# Designing a minibinder for a Liquorilactobacillus bacteriocin immunity protein

The target is a bacteriocin immunity protein from Liquorilactobacillus, possibly a single domain of it.

Target sequence: MKWYSGGKERGDEAIKIIEELLVELKSNVDNEPLENILLSYKNEIMSKSYSIPLLFNRMNLEISKTIRNHGIKLSDVESKKLKELMNLSNIRYGY

Starting binder sequence: GDEEIEREVREFARAFGLDEDEAVSQFREFKKGNPDVTVKDVKRELDMLKKTGDKELAVAFFANLGSSPEGLEELIKALQ

Here is the predicted structure of the unmutated complex.
Amino acid sequence: MKWYSGGKERGDEAIKIIEELLVELKSNVDNEPLENILLSYKNEIMSKSYSIPLLFNRMNLEISKTIRNHGIKLSDVESKKLKELMNLSNIRYGY
Amino acid sequence: GDEEIEREVREFARAFGLDEDEAVSQFREFKKGNPDVTVKDVKRELDMLKKTGDKELAVAFFANLGSSPEGLEELIKALQ
């Protein structure tokens, strides 16, 4: 489990990972529904108008639902990056 | 505070046909790990969920909200 000092750092890391994912996902048109979801959440995170824990809760569910409902098959690289993104929600601020 | 948040969660659950007590219970667990979440944050998120009109997403949202890090691992396994 990683520890981050603030929500800005988690938001910035999430944006970076999403941008990398979008590059990788473009090679397969079947990934378009996932691309659309990730782009939407990137924009939401950039707006800085959301509570990161609540946003990540919704984002992780939408990612999982989109992959399942559209039968999306991810490469090893894409799967690893997506797991890194979703694991950002395991980070908690201190006591 | 927490009473106002719980009232908002109950009103949302009632409007969406969700179990009010369960929704509040899940949010209480989430709040223990995220003490800085405000009423304004909650209202904004519930408003977003209302706009989707997706009851299945709303149910999943509350179920996942109170889950431990192990609940997240189950979501990640689904990606494999």

All structures and binding outcomes here are predictions from modeled complexes, not measurements.

## Around target Leu54 and Lys65

Trial 1 combines L49W, F61Y and P69Q, and the variant probably binds the target worse than the starting design. In that design, binder Phe61 in helix 4 rests against target Asn57 and Arg58, and its backbone hydrogen-bonds to that asparagine. Binder Leu49 only grazes target Arg58, as binder Pro69 does target Asn90 and Arg92. The variant cannot be placed reliably on the target, so the contacts do not reveal which mutation is responsible.

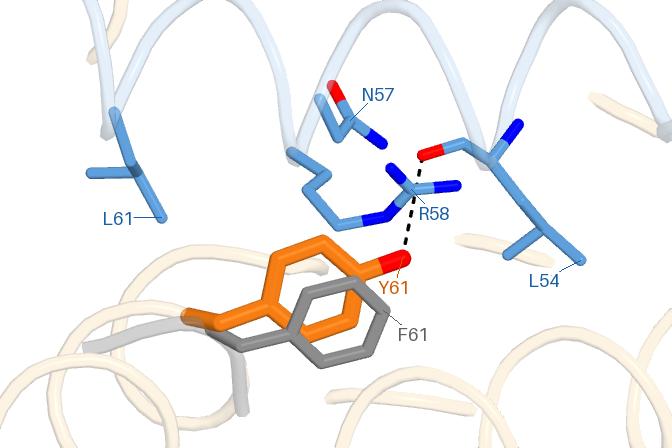
F61Y is shown beside target Leu54, Asn57, Arg58 and Leu61, with the old side chain gray, the new one orange and the target's residues blue. Each close-up shows one of several predicted models, with close polar atoms joined by dashes; a bond that most other predictions lack is treated as absent in the text.

In trial 2, modeling F30W with R44V destabilizes the complex. Binder Phe30 in helix 2 covers target Pro53 and Leu54. Binder Arg44 in helix 3 lies along target Ser49 and Tyr50 and hydrogen-bonds to the serine's backbone. Tryptophan may be too bulky for the first site, and valine's side chain cannot hydrogen-bond at the second, but the variant's uncertain placement leaves both explanations open.

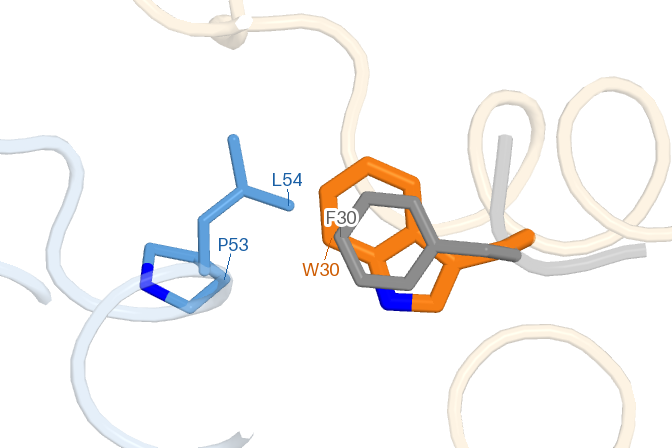
F30W is shown with target Pro53 and Leu54.

Trial 3 tests D54Q alone, and the model suggests lower affinity than before. Binder Asp54, in the loop after helix 3, forms a salt bridge with target Lys65. With glutamine there, no dependable binding arrangement emerges. Glutamine is polar but neutral, so the lost charge pairing is a likely cause, although aspartate may also help shape the loop.

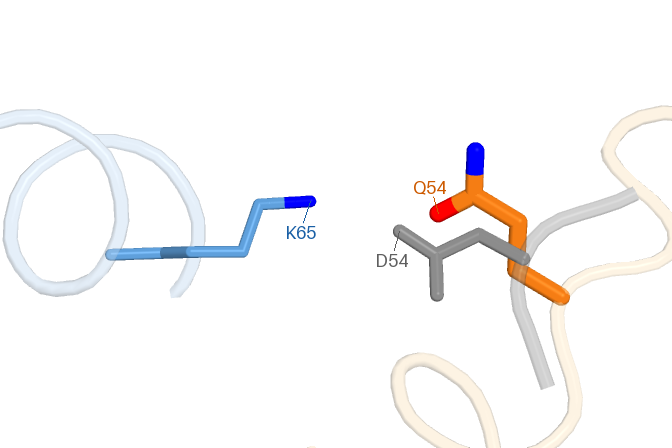
D54Q is shown with target Lys65.

In trial 4, the binder bearing G1S, F27M and V37I is predicted to perform about like the running best. Binder position 1 makes no lasting contact with either residue. Binder Ile37, a loop residue slightly larger than the original valine, now leans on target Leu54, while Met27 gives up the phenylalanine's faint contact with the same leucine. These small changes may offset each other or simply matter little. The starting design remains the running best.

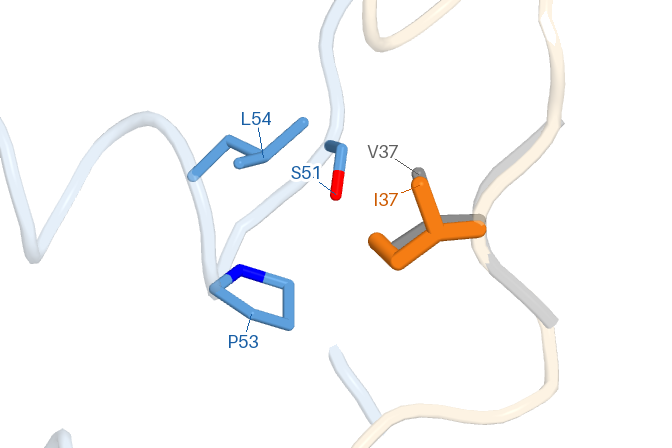
V37I is shown with target Ser51, Pro53 and Leu54.

## Helix 3 and the charged residues opposite

Trial 5 pairs R44H with M48Q, and predicted recognition of the target improves over the running best. Binder His44 keeps the contact with target Tyr50 but trades the hydrogen bond to the backbone of target Ser49 for one to target Glu44. Binder Gln48 lies against target Arg58, whereas the methionine met target Tyr50. Nearby, binder Asp41 gains a hydrogen bond to the backbone of target Ser51.

Histidine offers both a flat ring and a hydrogen-bond donor, which plausibly suits a site with a tyrosine and a glutamate. The gain belongs to the pair of mutations, however, and comes despite binder Glu45 now lying near the like charge of target Glu44. Both mutations are carried forward.

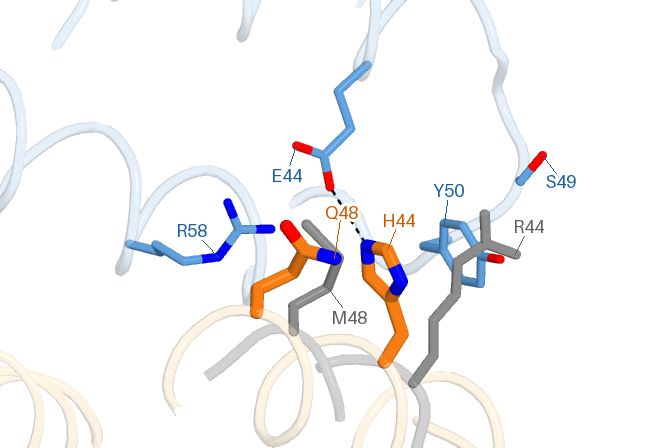
R44H and M48Q are shown with target Glu44, Ser49, Tyr50 and Arg58.

Following E45M and Q80F in trial 6, the target is expected to be bound far worse than by the running best. Binder Glu45 touches target Leu54 and forms a salt bridge with target Arg58, while the terminal binder Gln80 only brushes target Ser79 and Lys83. Methionine would remove the repulsion from target Glu44, but also the salt bridge. The bridge may be worth more, though the variant has no trustworthy placement and Q80F could contribute.

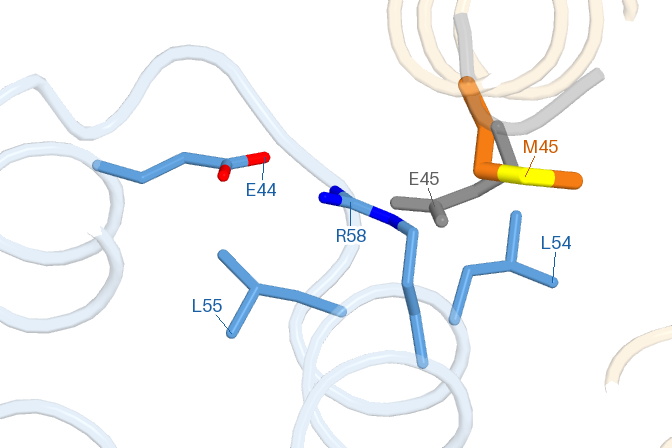
E45M is shown with target Glu44, Leu54, Leu55 and Arg58.

The trial 7 variant, with V42Q and D54M, probably binds the target far worse. Binder Val42 in helix 3 has only a marginal contact with target Leu54, so glutamine there might disturb the binder's own packing more than the interface. Methionine at binder position 54 cannot pair with the charge of target Lys65. The model finds no settled complex, as when D54Q removed that salt bridge.

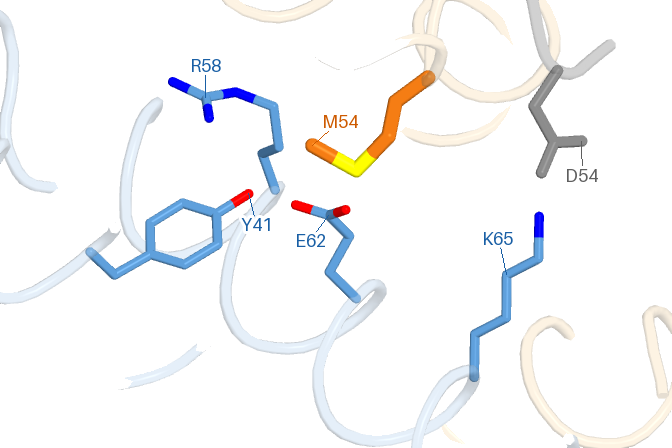
D54M is shown with target Tyr41, Arg58, Glu62 and Lys65, with the variant laid onto the earlier design's pose.

When D41Y, H44F, E45Y and F61K are modeled together in trial 8, the complex is greatly destabilized and its geometry becomes uncertain. Aromatic rings replace the helix 3 side chains that bond to target Ser51, Glu44 and Arg58. Meanwhile, lysine replaces the binder's ring at position 61, putting a positive charge where it could repel target Arg58. Any of these could be costly, and their effects cannot be separated.

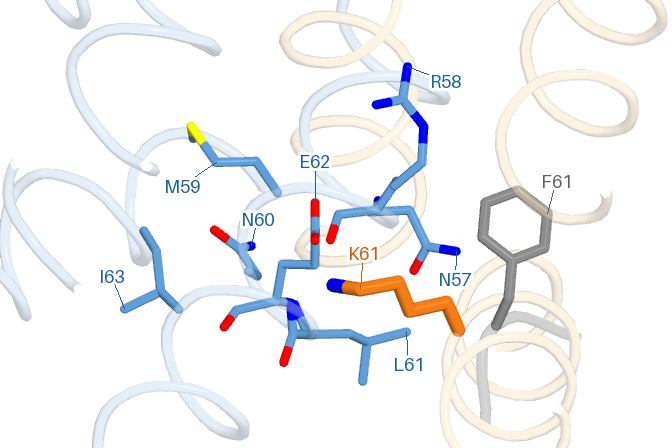
F61K is shown with target residues including Asn57, Arg58, Leu61 and Glu62, with the variant laid onto the earlier design's pose.

For trial 9, the model suggests that G33A, D41G, Q48Y and D54G leave affinity far lower than before. The glycines remove the binder side chains that engage target Ser51 and Lys65, and may also loosen helix 3 and the following loop. Tyrosine adds bulk where binder Gln48 meets target Arg58, while binder Gly33 only skims target Arg92. Lost polar contacts are a reasonable explanation, but there is no reliable complex to confirm it.

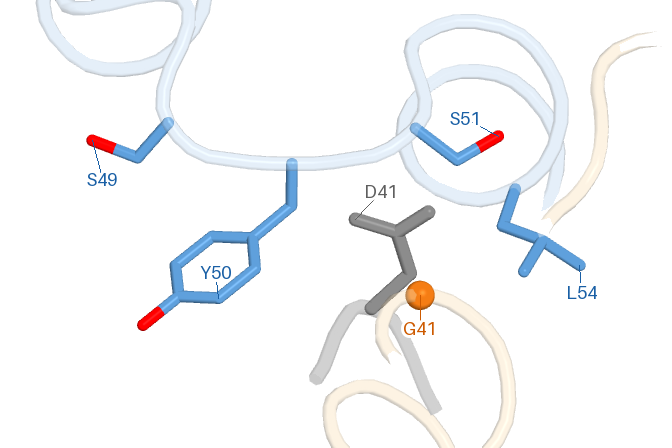
D41G is shown with target Ser49, Tyr50, Ser51 and Leu54.

In trial 10, the binder bearing H44K, D54W, L65S and L72S is predicted to fall far short of the running best. Lysine could in principle pair with target Glu44, but lacks the histidine ring that lies against target Tyr50. Tryptophan removes the salt bridge to target Lys65. The serines shorten binder Leu65 and Leu72, which contact target Asn57 and Asn90 respectively and may also support the binder's fold. The variant cannot be positioned with confidence, and none of its mutations is kept.

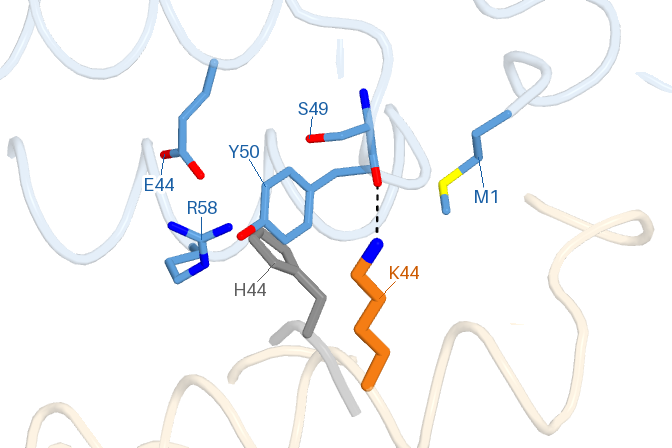
H44K is shown with target Met1, Glu44, Ser49, Tyr50 and Arg58.

## Helices 4 and 5 and their neighbors

With D41N, S68I and G71N in trial 11, predicted recognition of the target is better than in the running best. Binder Ile68 in helix 5 reaches target Asn57, where serine made no lasting contact. Binder Asn71 stays clear of the target, and binder Asn41 still touches target Ser51 but loses the hydrogen bond to its backbone.

The surrounding contacts shift too. Binder Leu49, Phe61 and Leu72 gain contacts with target Arg58, Leu54 and Met86 respectively, while binder Asn64 loses its hydrogen bond to target Asn57 and binder Leu65 its contact there. Better packing may outweigh the lost hydrogen bonds, though no single mutation can be credited. All three are carried forward.

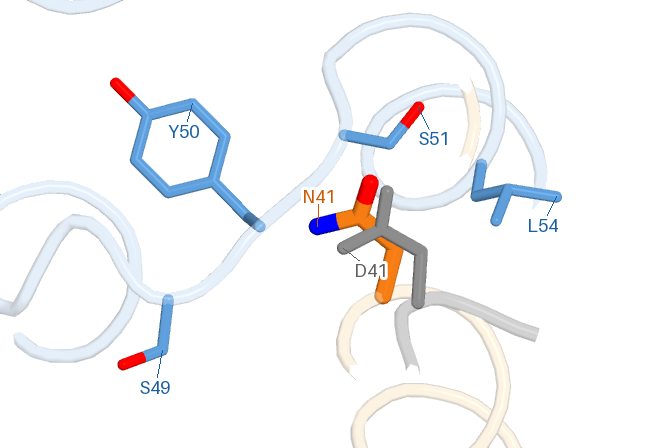
D41N is shown with target Ser49, Tyr50, Ser51 and Leu54.

Following E45R and F61V in trial 12, the target is expected to be bound far worse than by the running best. Arginine at binder position 45 might attract target Glu44, but it turns the salt bridge with target Arg58 into a likely repulsion. Valine is too small to cover target Leu54, Asn57 and Arg58 as binder Phe61 does. No credible complex emerges, consistent with earlier variants that lacked the glutamate or the ring.

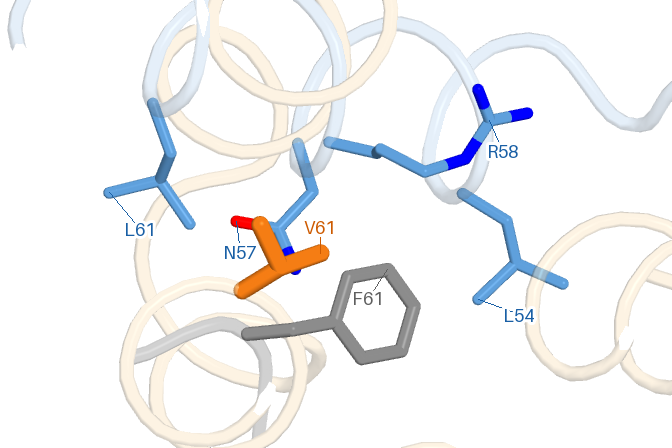
F61V is shown with target Leu54, Asn57, Arg58 and Leu61, with the variant laid onto the earlier design's pose.

The trial 13 variant, carrying G33F, N41D, F61Y and L75Q, probably binds the target better. Binder Phe33 extends helix 2's reach to target Tyr93, and the restored binder Asp41 again hydrogen-bonds to the backbone of target Ser51. Binder Tyr61 keeps the contacts with target Asn57 and Arg58, adds one with target Leu61, and hydrogen-bonds to the backbone of target Leu54. Binder Gln75 retains the leucine's contact with target Met86 but not with target Asn60. Binder Asn64 regains its hydrogen bond to target Asn57 and loses contact with target Leu61.

F61Y also appears in trial 1, with the opposite outcome, so the accompanying mutations or the changed background presumably matter. All four mutations enter the running best.

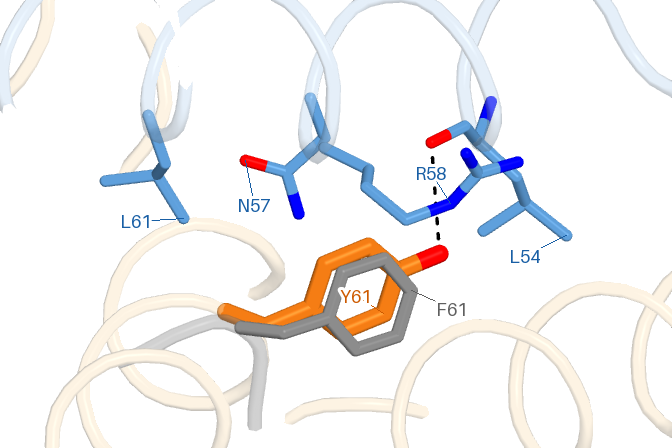
F61Y is shown with target Leu54, Asn57, Arg58 and Leu61.

## The rim of the interface

When N34F is modeled in trial 14, the stability of the complex is essentially unaffected. Phenylalanine in this binder loop rests on target Pro53 just as asparagine does, and elsewhere binder Ile76 picks up a contact with target Asn87. The larger ring finds no new partner, which may explain why it adds nothing. The running best keeps Asn34.

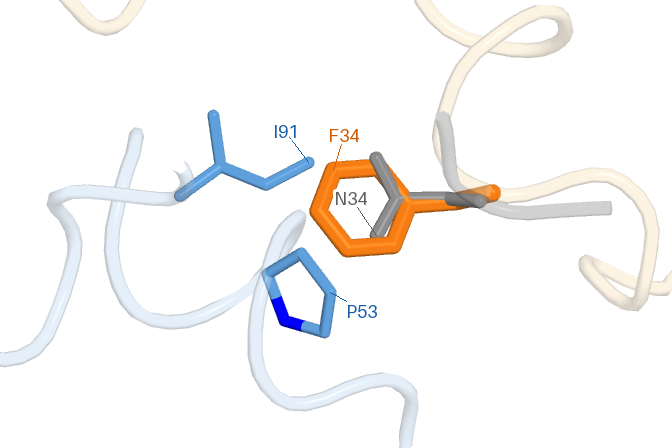
N34F is shown with target Pro53 and Ile91.

For trial 15, the model suggests that T52I raises affinity for the target. Binder Thr52 in helix 3 makes no lasting contact, whereas isoleucine fits against target Arg58 and Glu62. Although charged at their tips, both have hydrocarbon stems that a nonpolar side chain can cover. This added packing probably explains the gain, which comes even though binder Tyr61 loses its hydrogen bond to the backbone of target Leu54. T52I is carried forward.

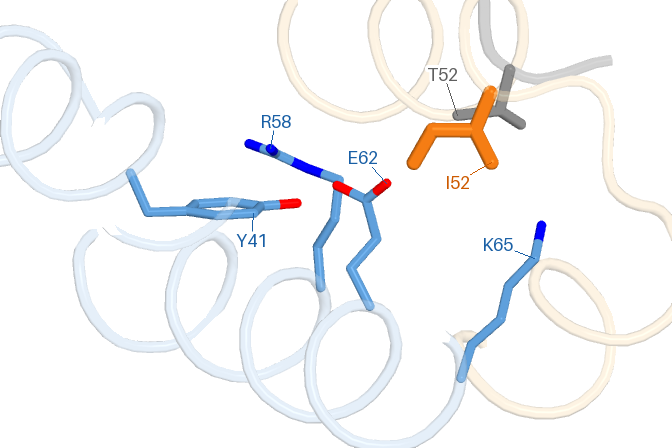
T52I is shown with target Tyr41, Arg58, Glu62 and Lys65.

With D36L, H44L and L65Y in trial 16, predicted recognition is far poorer than in the running best. Binder position 36 stays away from the target, and binder Leu44 keeps neither the hydrogen bond to target Glu44 nor the contact with target Tyr50. Binder Tyr65 settles against target Leu54, and binder Glu56 gains a salt bridge to target Lys65, while binder Glu45 and Leu49 gain packing against target Arg58.

These additions apparently fail to offset wider losses: binder Phe33 leaves target Tyr93, binder Ile52 leaves target Arg58, and binder Asp41 loses its hydrogen bond. H44L is a plausible cause but is not tested alone, and the variant is set aside.

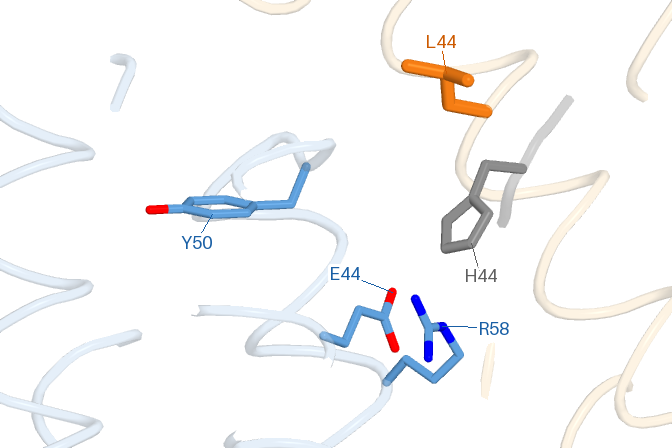
H44L is shown with target Glu44, Tyr50 and Arg58.

## The interface as a whole

The best design overall comes from trial 15. It differs from the start by G33F, R44H, M48Q, T52I, F61Y, S68I, G71N and L75Q, and is predicted to bind far better, with a confidently modeled interface.

Final binder sequence: GDEEIEREVREFARAFGLDEDEAVSQFREFKKFNPDVTVKDVKHELDQLKKIGDKELAVAYFANLGSIPENLEEQIKALQ

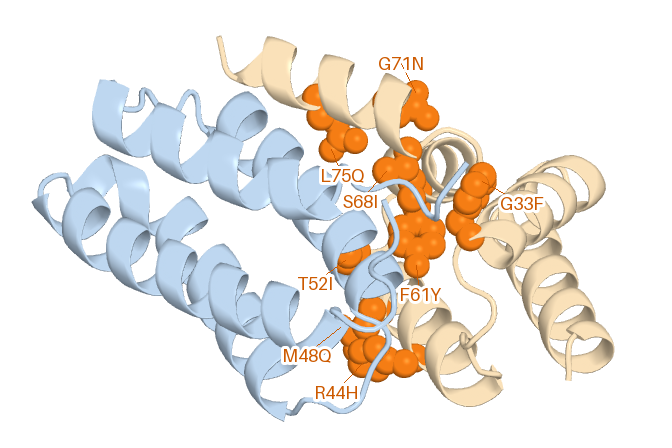
The final complex is shown with the target pale blue, the binder pale orange and the side chains that differ from the start as orange spheres.

The predictions favor acidic side chains at binder positions 54 and 45, facing target Lys65 and Arg58. Every variant lacking either fares worse, though only position 54 is tested alone. They also favor a nonpolar side chain at binder position 52 against target Arg58 and Glu62, and an aromatic ring at binder position 61 against target Asn57 and Arg58. Histidine at binder position 44 appears to suit target Glu44 and Tyr50, with glutamine as its companion at 48, while aspartate or asparagine at binder position 41 suits target Ser51.

Around these, the favored design places binder Phe30 on target Pro53 and Leu54, and binder Phe33 on target Tyr93. Binder Leu57 and Ala60 meet target Leu61, binder Asn64 hydrogen-bonds to target Asn57, and binder Leu72, Ile76 and Leu79 surround target Met86.

The predictions argue against removing either salt bridge and, less directly, against valine or lysine at binder position 61 or a purely nonpolar residue at 44. Added bulk seems most useful where it reaches uncovered target surface, as at binder position 52, and brings no predicted benefit where it repeats an existing contact, as at 34.